User: The target is Excise, a protein from Bippervirus; the stretch used here may be only one domain of it. The binder is a nanobody. Here are the sequences I'm starting from.
Target: MTDTTATTSDPPEPELTARQAAAEFGVPQRVFQYAAQRGLIPNRRVGNAYLLNRSGCAAYATAYRSRRRDRAAS
Starting nanobody: EVQLVESGGGLVQAGGSLRLSCVASGISLRNSVNAWYRQPPGNERDWVATIAHDYPFYADSVKGRFTVSRDNAKNTLYLQMNSLEPEDTATYYCWDDDYKIWGQGTLVTVSS

Modelled complex:
């Protein structure tokens, strides 16, 4: 159970700003902003910025691209 | 017509379980981002769970108790709710992020 005990603290899930998520996953920044605002990606607010759970950004980006491809192909 | 229709709500005792369904018409939920939200009486609508592609995420208050899933063959989103508490009482709404639509909601009441 590495995620339960490992060290005195496991590092928290990596977090990204919407700008960082856009750069990493190649999806427009505004898409991550809206997803954070609606709670669709786990996030917390720090000042004027959202910090989004990285694995959530990855999953959201995959779905975003898959849905755009599916709609175009039909 | 594109729509989402929730069902499965009702009255249940604390500690009980309930499964909500959300049937989509006019769109496919495959590879979509879908979510459940809830609105407790007299309060704002709160996020509960998301399934993005096939990866689920949960609000801290429901982790370990609720499970979101999707049956693509039936074009249906599910929310399995276990170990229900009175604080889970709310109208539950289904959301599709591709079409930006809500269902009409289904009421869940958890009695102590």
């Amino acid at each position: 159970m590495t995620d339960t005990t490992a060290t005195t603290s496991d590092p928290p899930e990596p977090e990204l700003t919407a700008r960082q998520a856009a750069a990493e996953f190649g999806v427009p920044q505004r898409v991550f902003q809206y997803a954070a605002q609606r709670g669709l990606i786990p996030n917390r607010r720090v000042g004027n910025a959202y910090l989004l759970n990285r694995s959530g950004c990855a999953a959201y980006a995959t779905a975003y691209r898959s849905r755009r491809r599916d709609r175009a192909a039909s | 017509e594109v729509q989402l229709v929730e069902s499965g709500g009702g009255l249940v005792q604390a500690g009980g379980s309930l499964r909500l369904s959300c049937v989509a018409s006019g769109i496919s939920l495959r590879n979509s981002v879908n979510a459940w939200y809830r609105q407790p009486p007299g309060n704002e609508r709160d996020w509960v769970a998301t399934i993005a592609h096939d990866y689920p995420f949960y609000a801290d208050s429901v982790k370990g108790r609720f499970t979101v899933s999707r049956d693509n063959a039936k074009n249906t989103l599910y929310l399995q709710m276990n170990s229900l508490e009175p604080e889970d009482t709310a109208t539950y709404y289904c959301w599709d992020d591709d079409y930006k639509i809500w269902g009409q909601g289904t009421l869940v009441t958890v009695s102590s």
What does the nanobody sit on?

Model: A mostly helical face. Helices supply the target's Tyr34, Arg38, Ala59, Tyr60, Ala63, Arg67 and Arg71, and a loop from Gly39 to Pro42 runs alongside. So the site mixes greasy patches, tyrosines and positive charge. Binder residues are numbered straight along the chain. Structures and rankings alike come from a model; nothing here has been tested in the lab.

User: Start with F57L. In CDR2, the binder's Phe57 lies against the target's Pro42, Ser55, Gly56 and Ala59. What does leucine do?

Model: It is predicted to be harmless: the design ranks level with the start, which stays the running best. Leu57 keeps Pro42 and Gly56 but loses Ser55 and Ala59, while the binder's Trp47 gains contact with Leu40. Leucine is still greasy, which probably lets it stand in for the ring.

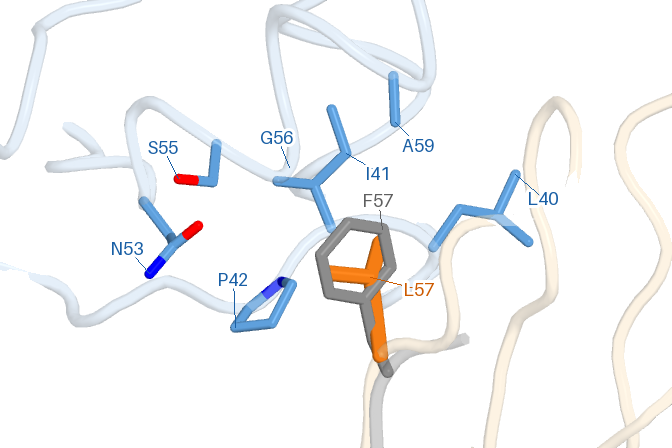
F57L, with the old side chain in gray, the new one in orange and target residues, including Pro42, Gly56 and Ala59, in blue. In every panel, a dashed line is a polar contact in that particular model; the text goes by what most predictions agree on, which may be fewer bonds.

User: Next, H53R + F57I, again on the start. His53 touches the target's Thr62, and Phe57 has the contacts you just described.

Model: This design ranks lower, so the start remains the running best. The model can't settle either new side chain, so there are no new contacts to read. Arginine brings extra positive charge to a site already rich in it, which may not help, but the pair doesn't show which edit costs more.

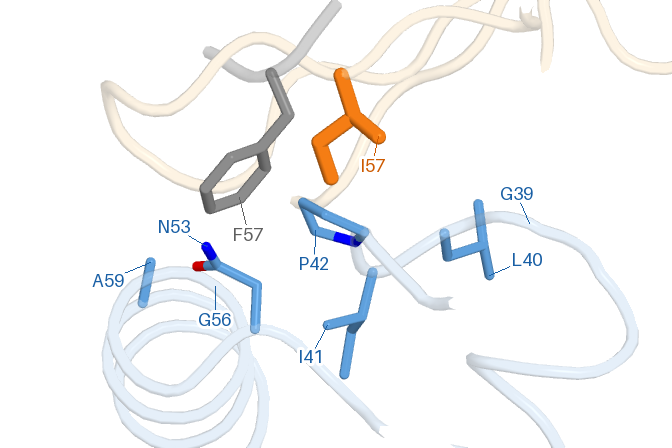
F57I beside the target's Leu40, Pro42, Gly56 and Ala59.

User: Now Y99D in CDR3. Tyr99 only grazes the target's Arg67.

Model: The edit is predicted to be helpful. The design ranks higher and becomes the running best. Asp99 forms a salt bridge with Arg67, and the likely reason is simple: a negative charge now faces a positive one. That seems to outweigh the loss of the hydrogen bond from Thr50's side chain to the backbone of Leu40.

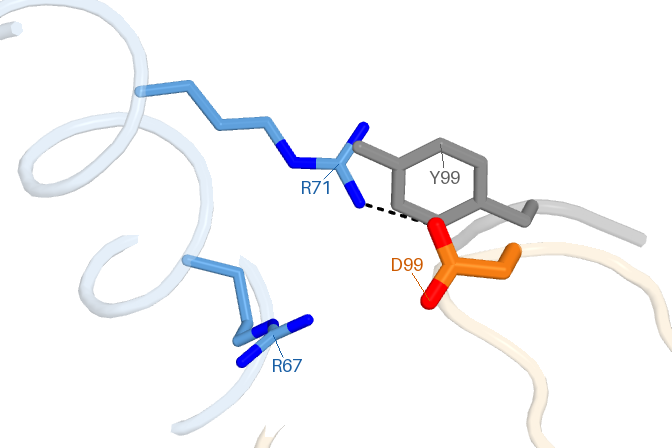
Y99D facing the target's Arg67 and Arg71.

User: With Asp99 in place, take Y58I + D98L. Tyr58 has no steady contact with the target; Asp98 rests on Arg67 and forms a salt bridge with it.

Model: No real change: the design ranks about even, and the running best stays put. Leu98 touches the target's Ala63 and Arg67, and its backbone hydrogen-bonds to Arg67. Elsewhere, Trp95 loses Arg38 and Lys100 loses Tyr34. Gains and losses may simply cancel, and the two edits can't be separated here.

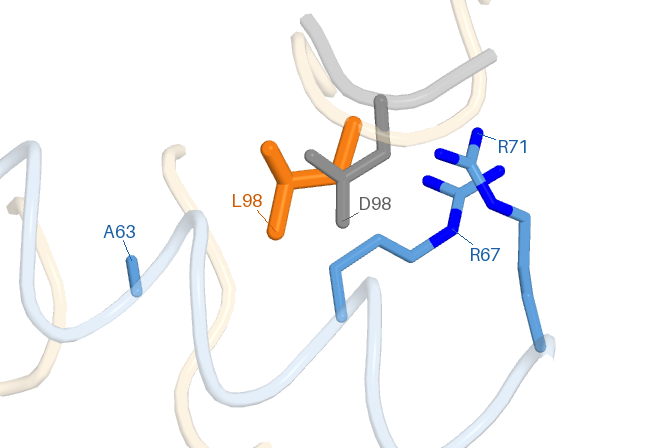
D98L near the target's Ala63, Arg67 and Arg71.

User: What about F57I by itself? In the running best, Phe57 touches Pro42, Gly56 and Ala59.

Model: It is predicted to be very harmful, and the design ranks far lower. The running best is unchanged. Isoleucine has no reliable placement in the model. It is as greasy as the leucine that was tolerated earlier, so greasiness alone can't be the issue; its different branching may fit less well, though the contacts don't prove it.

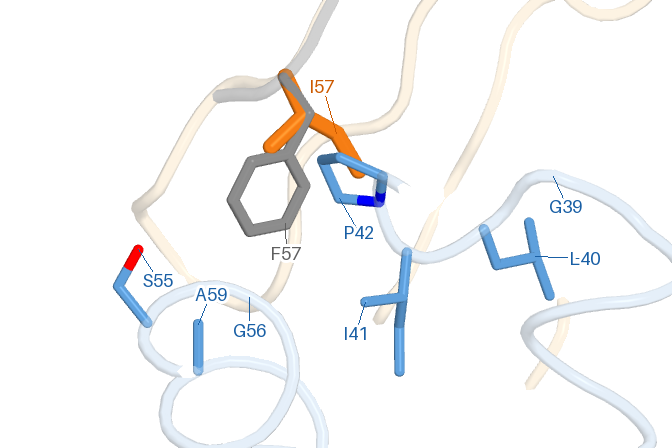
F57I laid onto the earlier pose, with the target's Leu40, Pro42, Gly56 and Ala59.

User: Consider D97Y + D98S. Asp97 hydrogen-bonds to the target's Tyr34 and Tyr60 and lies against Leu40 and Tyr60. Asp98 has its salt bridge with Arg67.

Model: That design ranks far lower and isn't carried forward. Neither new residue settles into a dependable position. Together the edits remove two negative charges from a site with several arginines, a plausible cause, but the blame can't be divided between them.

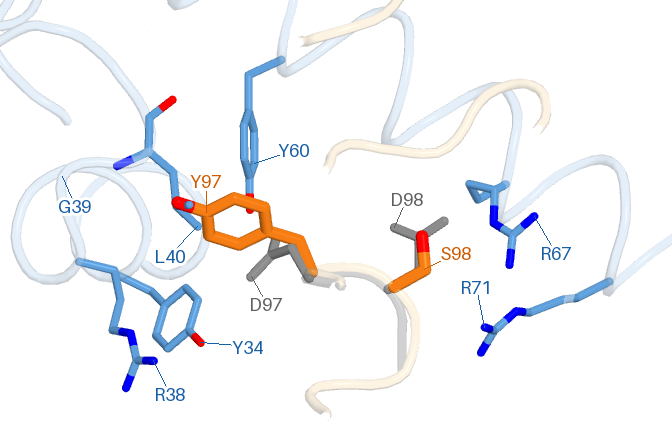
D97Y + D98S laid onto the earlier pose, near the target's Tyr34, Leu40, Tyr60 and Arg67.

User: Then H53L + D98L. His53 touches the target's Thr62 and Ala63, and Asp98 still pairs with Arg67.

Model: This one ranks far higher and is the new running best. Leu53 keeps Thr62 and Ala63. Leu98 stays against Arg67, and its backbone now hydrogen-bonds to Arg71. Nearby, Val33 reaches Leu40, Tyr55 reaches Gly56, and Thr50's side chain hydrogen-bonds to the backbone of Gly39. Two greasy side chains probably suit this helical surface better, but the credit belongs to the pair.

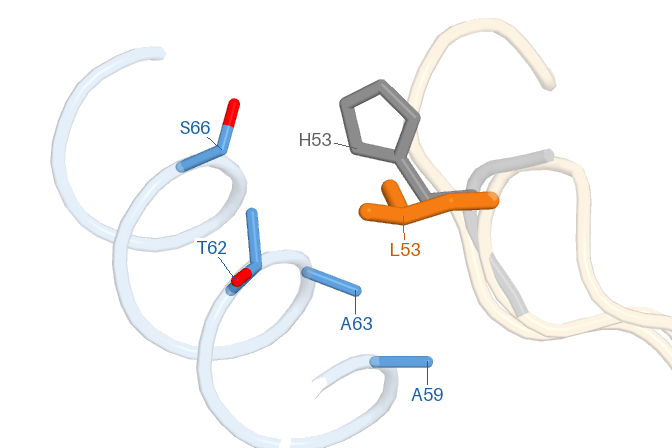
H53L beside the target's Ala59, Thr62, Ala63 and Ser66.

User: On that background, try F57L + L98F. Phe57 now touches Gly39, Leu40, Ile41 and Pro42; Leu98 has the contacts you just gave.

Model: The pair is predicted to be very harmful, so the running best holds. Leu57 keeps only Pro42 from that loop and adds Gly56. Phe98 spreads over Ala63, Tyr64 and Arg67, yet Val33, Thr50 and Tyr55 lose the contacts they had just gained. Phenylalanine's bulk may disturb the fit, but either edit could be responsible.

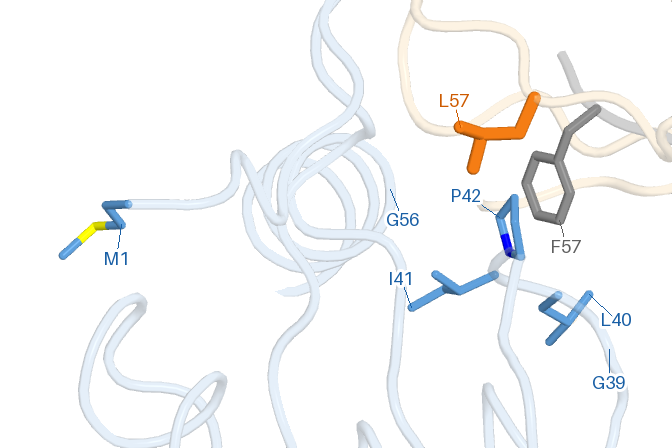
F57L near the target's Gly39, Leu40, Ile41, Pro42 and Gly56.

User: And L98D, which puts the original aspartate back while keeping Leu53 and Asp99?

Model: The design ranks far lower, and Leu98 stays in the running best. Asp98 regains its salt bridge with Arg67, but the backbone bond to Arg71 goes, as do the recent gains at Val33, Thr50 and Tyr55. This isolates position 98: with Leu53 present, leucine is strongly preferred to aspartate. Asp99 already offers Arg67 a negative charge, so a second may add little.

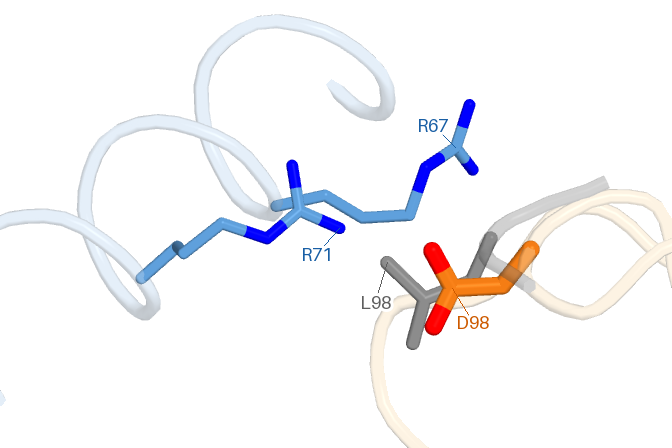
L98D facing the target's Arg67 and Arg71.

User: How about K100Y? Lys100 makes only a slight contact with the target's Tyr34.

Model: It is predicted to be very harmful and is dropped. Tyr100 still makes only slight contact, now with Tyr34 and Arg67, while Phe57 loses Leu40. Those small shifts don't explain so large a fall.

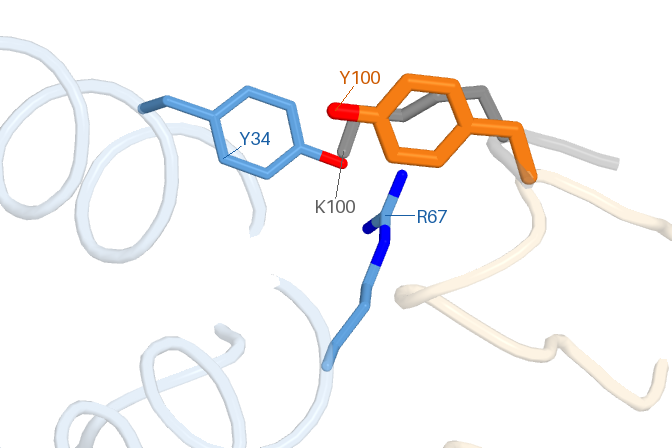
K100Y near the target's Tyr34 and Arg67.

User: Back to 98 with L98M. Leu98 lies on Arg67, and its backbone bonds to Arg71.

Model: This design ranks higher and takes over as the running best. Met98 touches the target's Tyr60, Ala63, Tyr64 and Arg67, though the backbone bond to Arg71 is gone. Methionine is longer and more flexible than leucine, which probably lets it cover more of the helix.

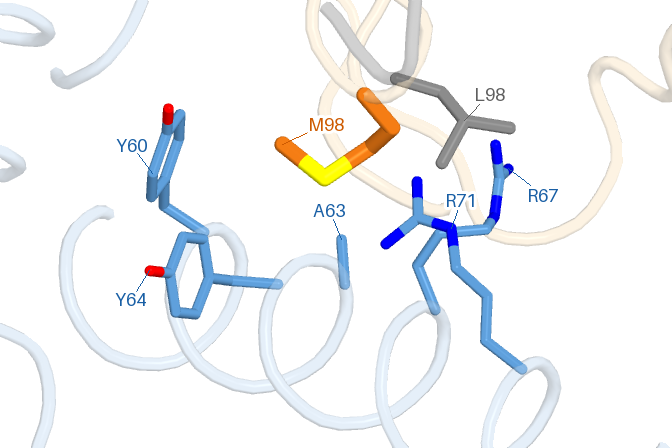
L98M beside the target's Tyr60, Ala63, Tyr64 and Arg67.

User: With Met98 in place, V33T + D97N. Val33 sits against Leu40 and Tyr60. Asp97 hydrogen-bonds to Tyr34 and Tyr60 and also lies against Leu40.

Model: The design ranks far lower, leaving the running best as it was. Neither replacement can be placed with confidence. Threonine is more polar than valine beside Leu40, and asparagine lacks aspartate's charge; either change could hurt, and nothing here separates them.

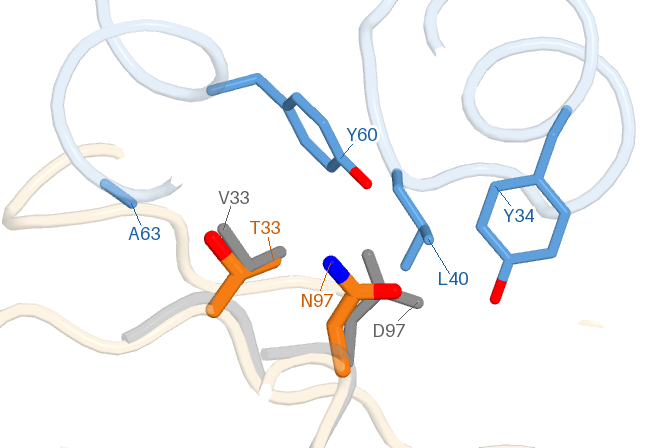
V33T + D97N laid onto the earlier pose, near the target's Tyr34, Leu40, Tyr60 and Ala63.

User: T50D, then. Thr50's side chain hydrogen-bonds to the backbone of Gly39 and rests on Leu40.

Model: It is predicted to be very harmful, so Thr50 stays. The model finds no dependable position for Asp50. A charged group beside greasy Leu40 is a likely problem.

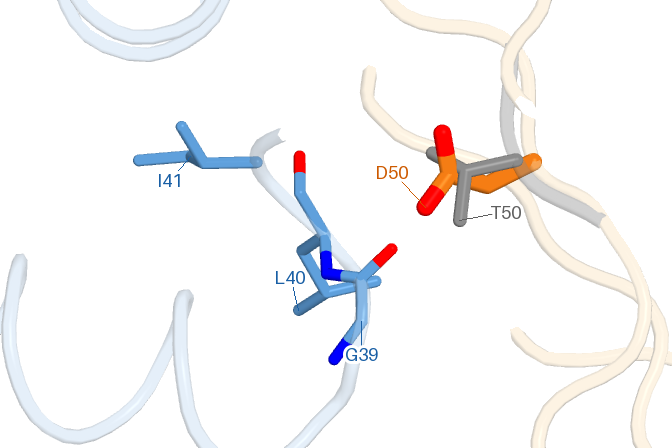
T50D laid onto the earlier pose, near the target's Gly39, Leu40 and Ile41.

User: Now S32Y + M98L. Ser32 only brushes Ala63 and Arg67, while Met98 covers Tyr60, Ala63, Tyr64 and Arg67.

Model: That ranks far lower and goes no further. Tyr32 does gain contact with Arg67 and a hydrogen bond to Arg71, but Leu98 is left with slight contacts, and Val33, Thr50 and Tyr55 each lose one. Leucine at 98 had ranked below methionine by a smaller margin, so Tyr32 probably adds harm, perhaps by crowding its neighbors.

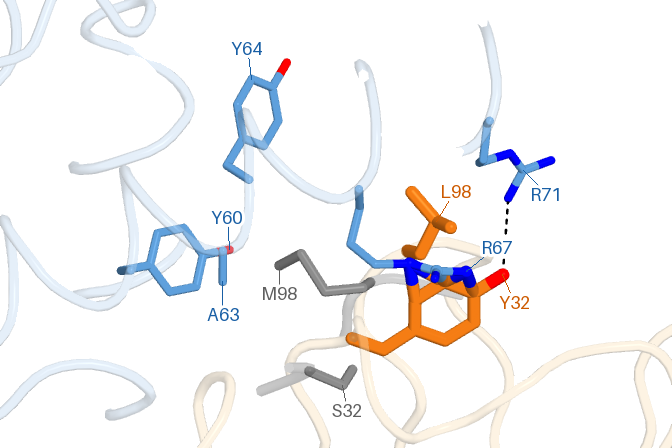
S32Y + M98L near the target's Tyr60, Ala63, Arg67 and Arg71.

User: Would T50F do anything different at position 50?

Model: No, this design also ranks far lower, and the running best keeps its threonine. Phe50 has no settled position either. Its side chain is much larger and can't make threonine's hydrogen bond to Gly39.

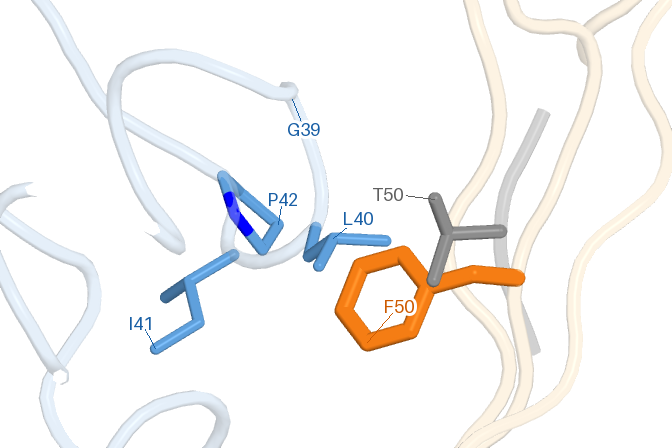
T50F near the target's Gly39, Leu40, Ile41 and Pro42.

User: A52G looks small. Ala52 just grazes the target's Ala59.

Model: Small, but predicted to be very harmful; the running best stands. Gly52 has no steady contact, and nearby Tyr55 loses Pro42, Gly56 and its hydrogen bond to Asn53. Glycine makes a chain more flexible, which may loosen Tyr55's hold.

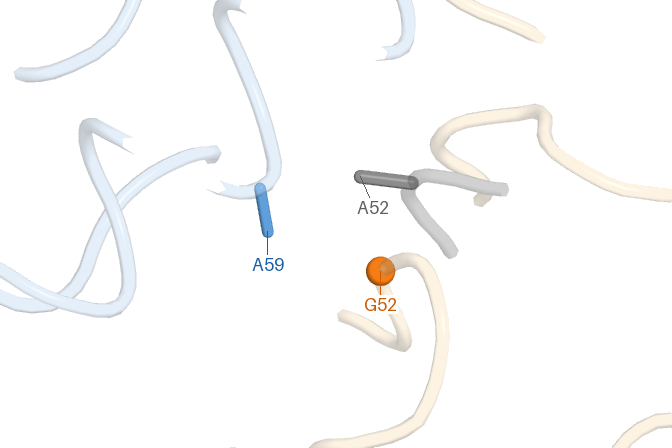
A52G beside the target's Ala59.

User: And Y55P + F57M? Tyr55 touches Pro42, Ser55, Gly56 and Ala59 and hydrogen-bonds to Asn53. Phe57 covers Gly39 through Pro42.

Model: The design ranks far lower and is set aside. Neither new side chain is placed reliably. The pair removes two aromatic rings and Tyr55's hydroxyl, a likely loss, though the share due to each edit is unknown.

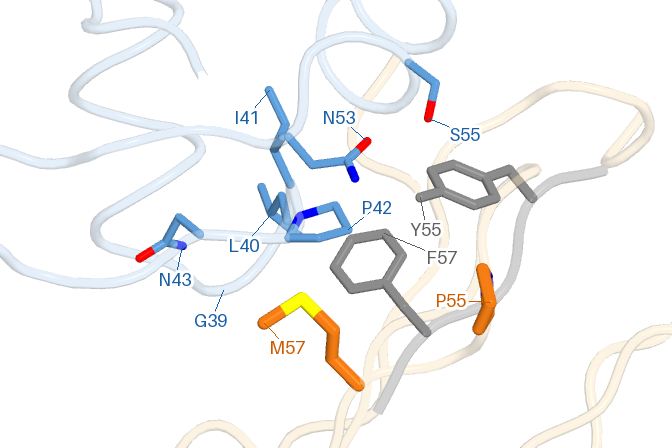
Y55P + F57M near the target's Gly39, Leu40, Pro42, Asn53 and Ser55.

User: So which design comes out on top?

Model: The one with H53L, D98M and Y99D relative to the start. It ranks far higher than the start, and its modelled interface is confident.
Final nanobody: EVQLVESGGGLVQAGGSLRLSCVASGISLRNSVNAWYRQPPGNERDWVATIALDYPFYADSVKGRFTVSRDNAKNTLYLQMNSLEPEDTATYYCWDDMDKIWGQGTLVTVSS

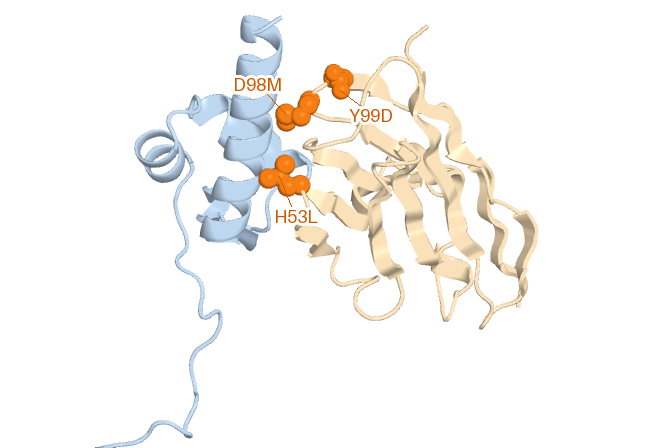
The whole final complex, with the target pale blue, the nanobody pale orange and the side chains that differ from the start shown as orange spheres.

User: What does this target want from a binder?

Model: The predictions favor a negative charge at 99 to meet the target's Arg67, and a long, flexible, greasy side chain at 98 along Tyr60, Ala63 and Tyr64. With Leu53 present, aspartate at 98 is a poor choice. Leucine at 53 looks suitable near Thr62 and Ala63, though it was only tried alongside a change at 98.

They also favor keeping Thr50, small and able to hydrogen-bond to Gly39's backbone; both a charged and a bulky replacement rank far lower. Keep Ala52 and Lys100 too, even though their own contacts are slight. At 57, phenylalanine is the safe choice beside the Gly39 to Pro42 loop: leucine was harmless in the starting design, but isoleucine was not tolerated.

Val33, Asp97 and Tyr55 carry many of the contacts, so a greasy residue, an acid and a tyrosine seem worth keeping there, with less certainty because they were changed only in pairs. The same doubt applies to avoiding tyrosine at 32. Above all, a new contact is not enough if it costs the neighbors theirs.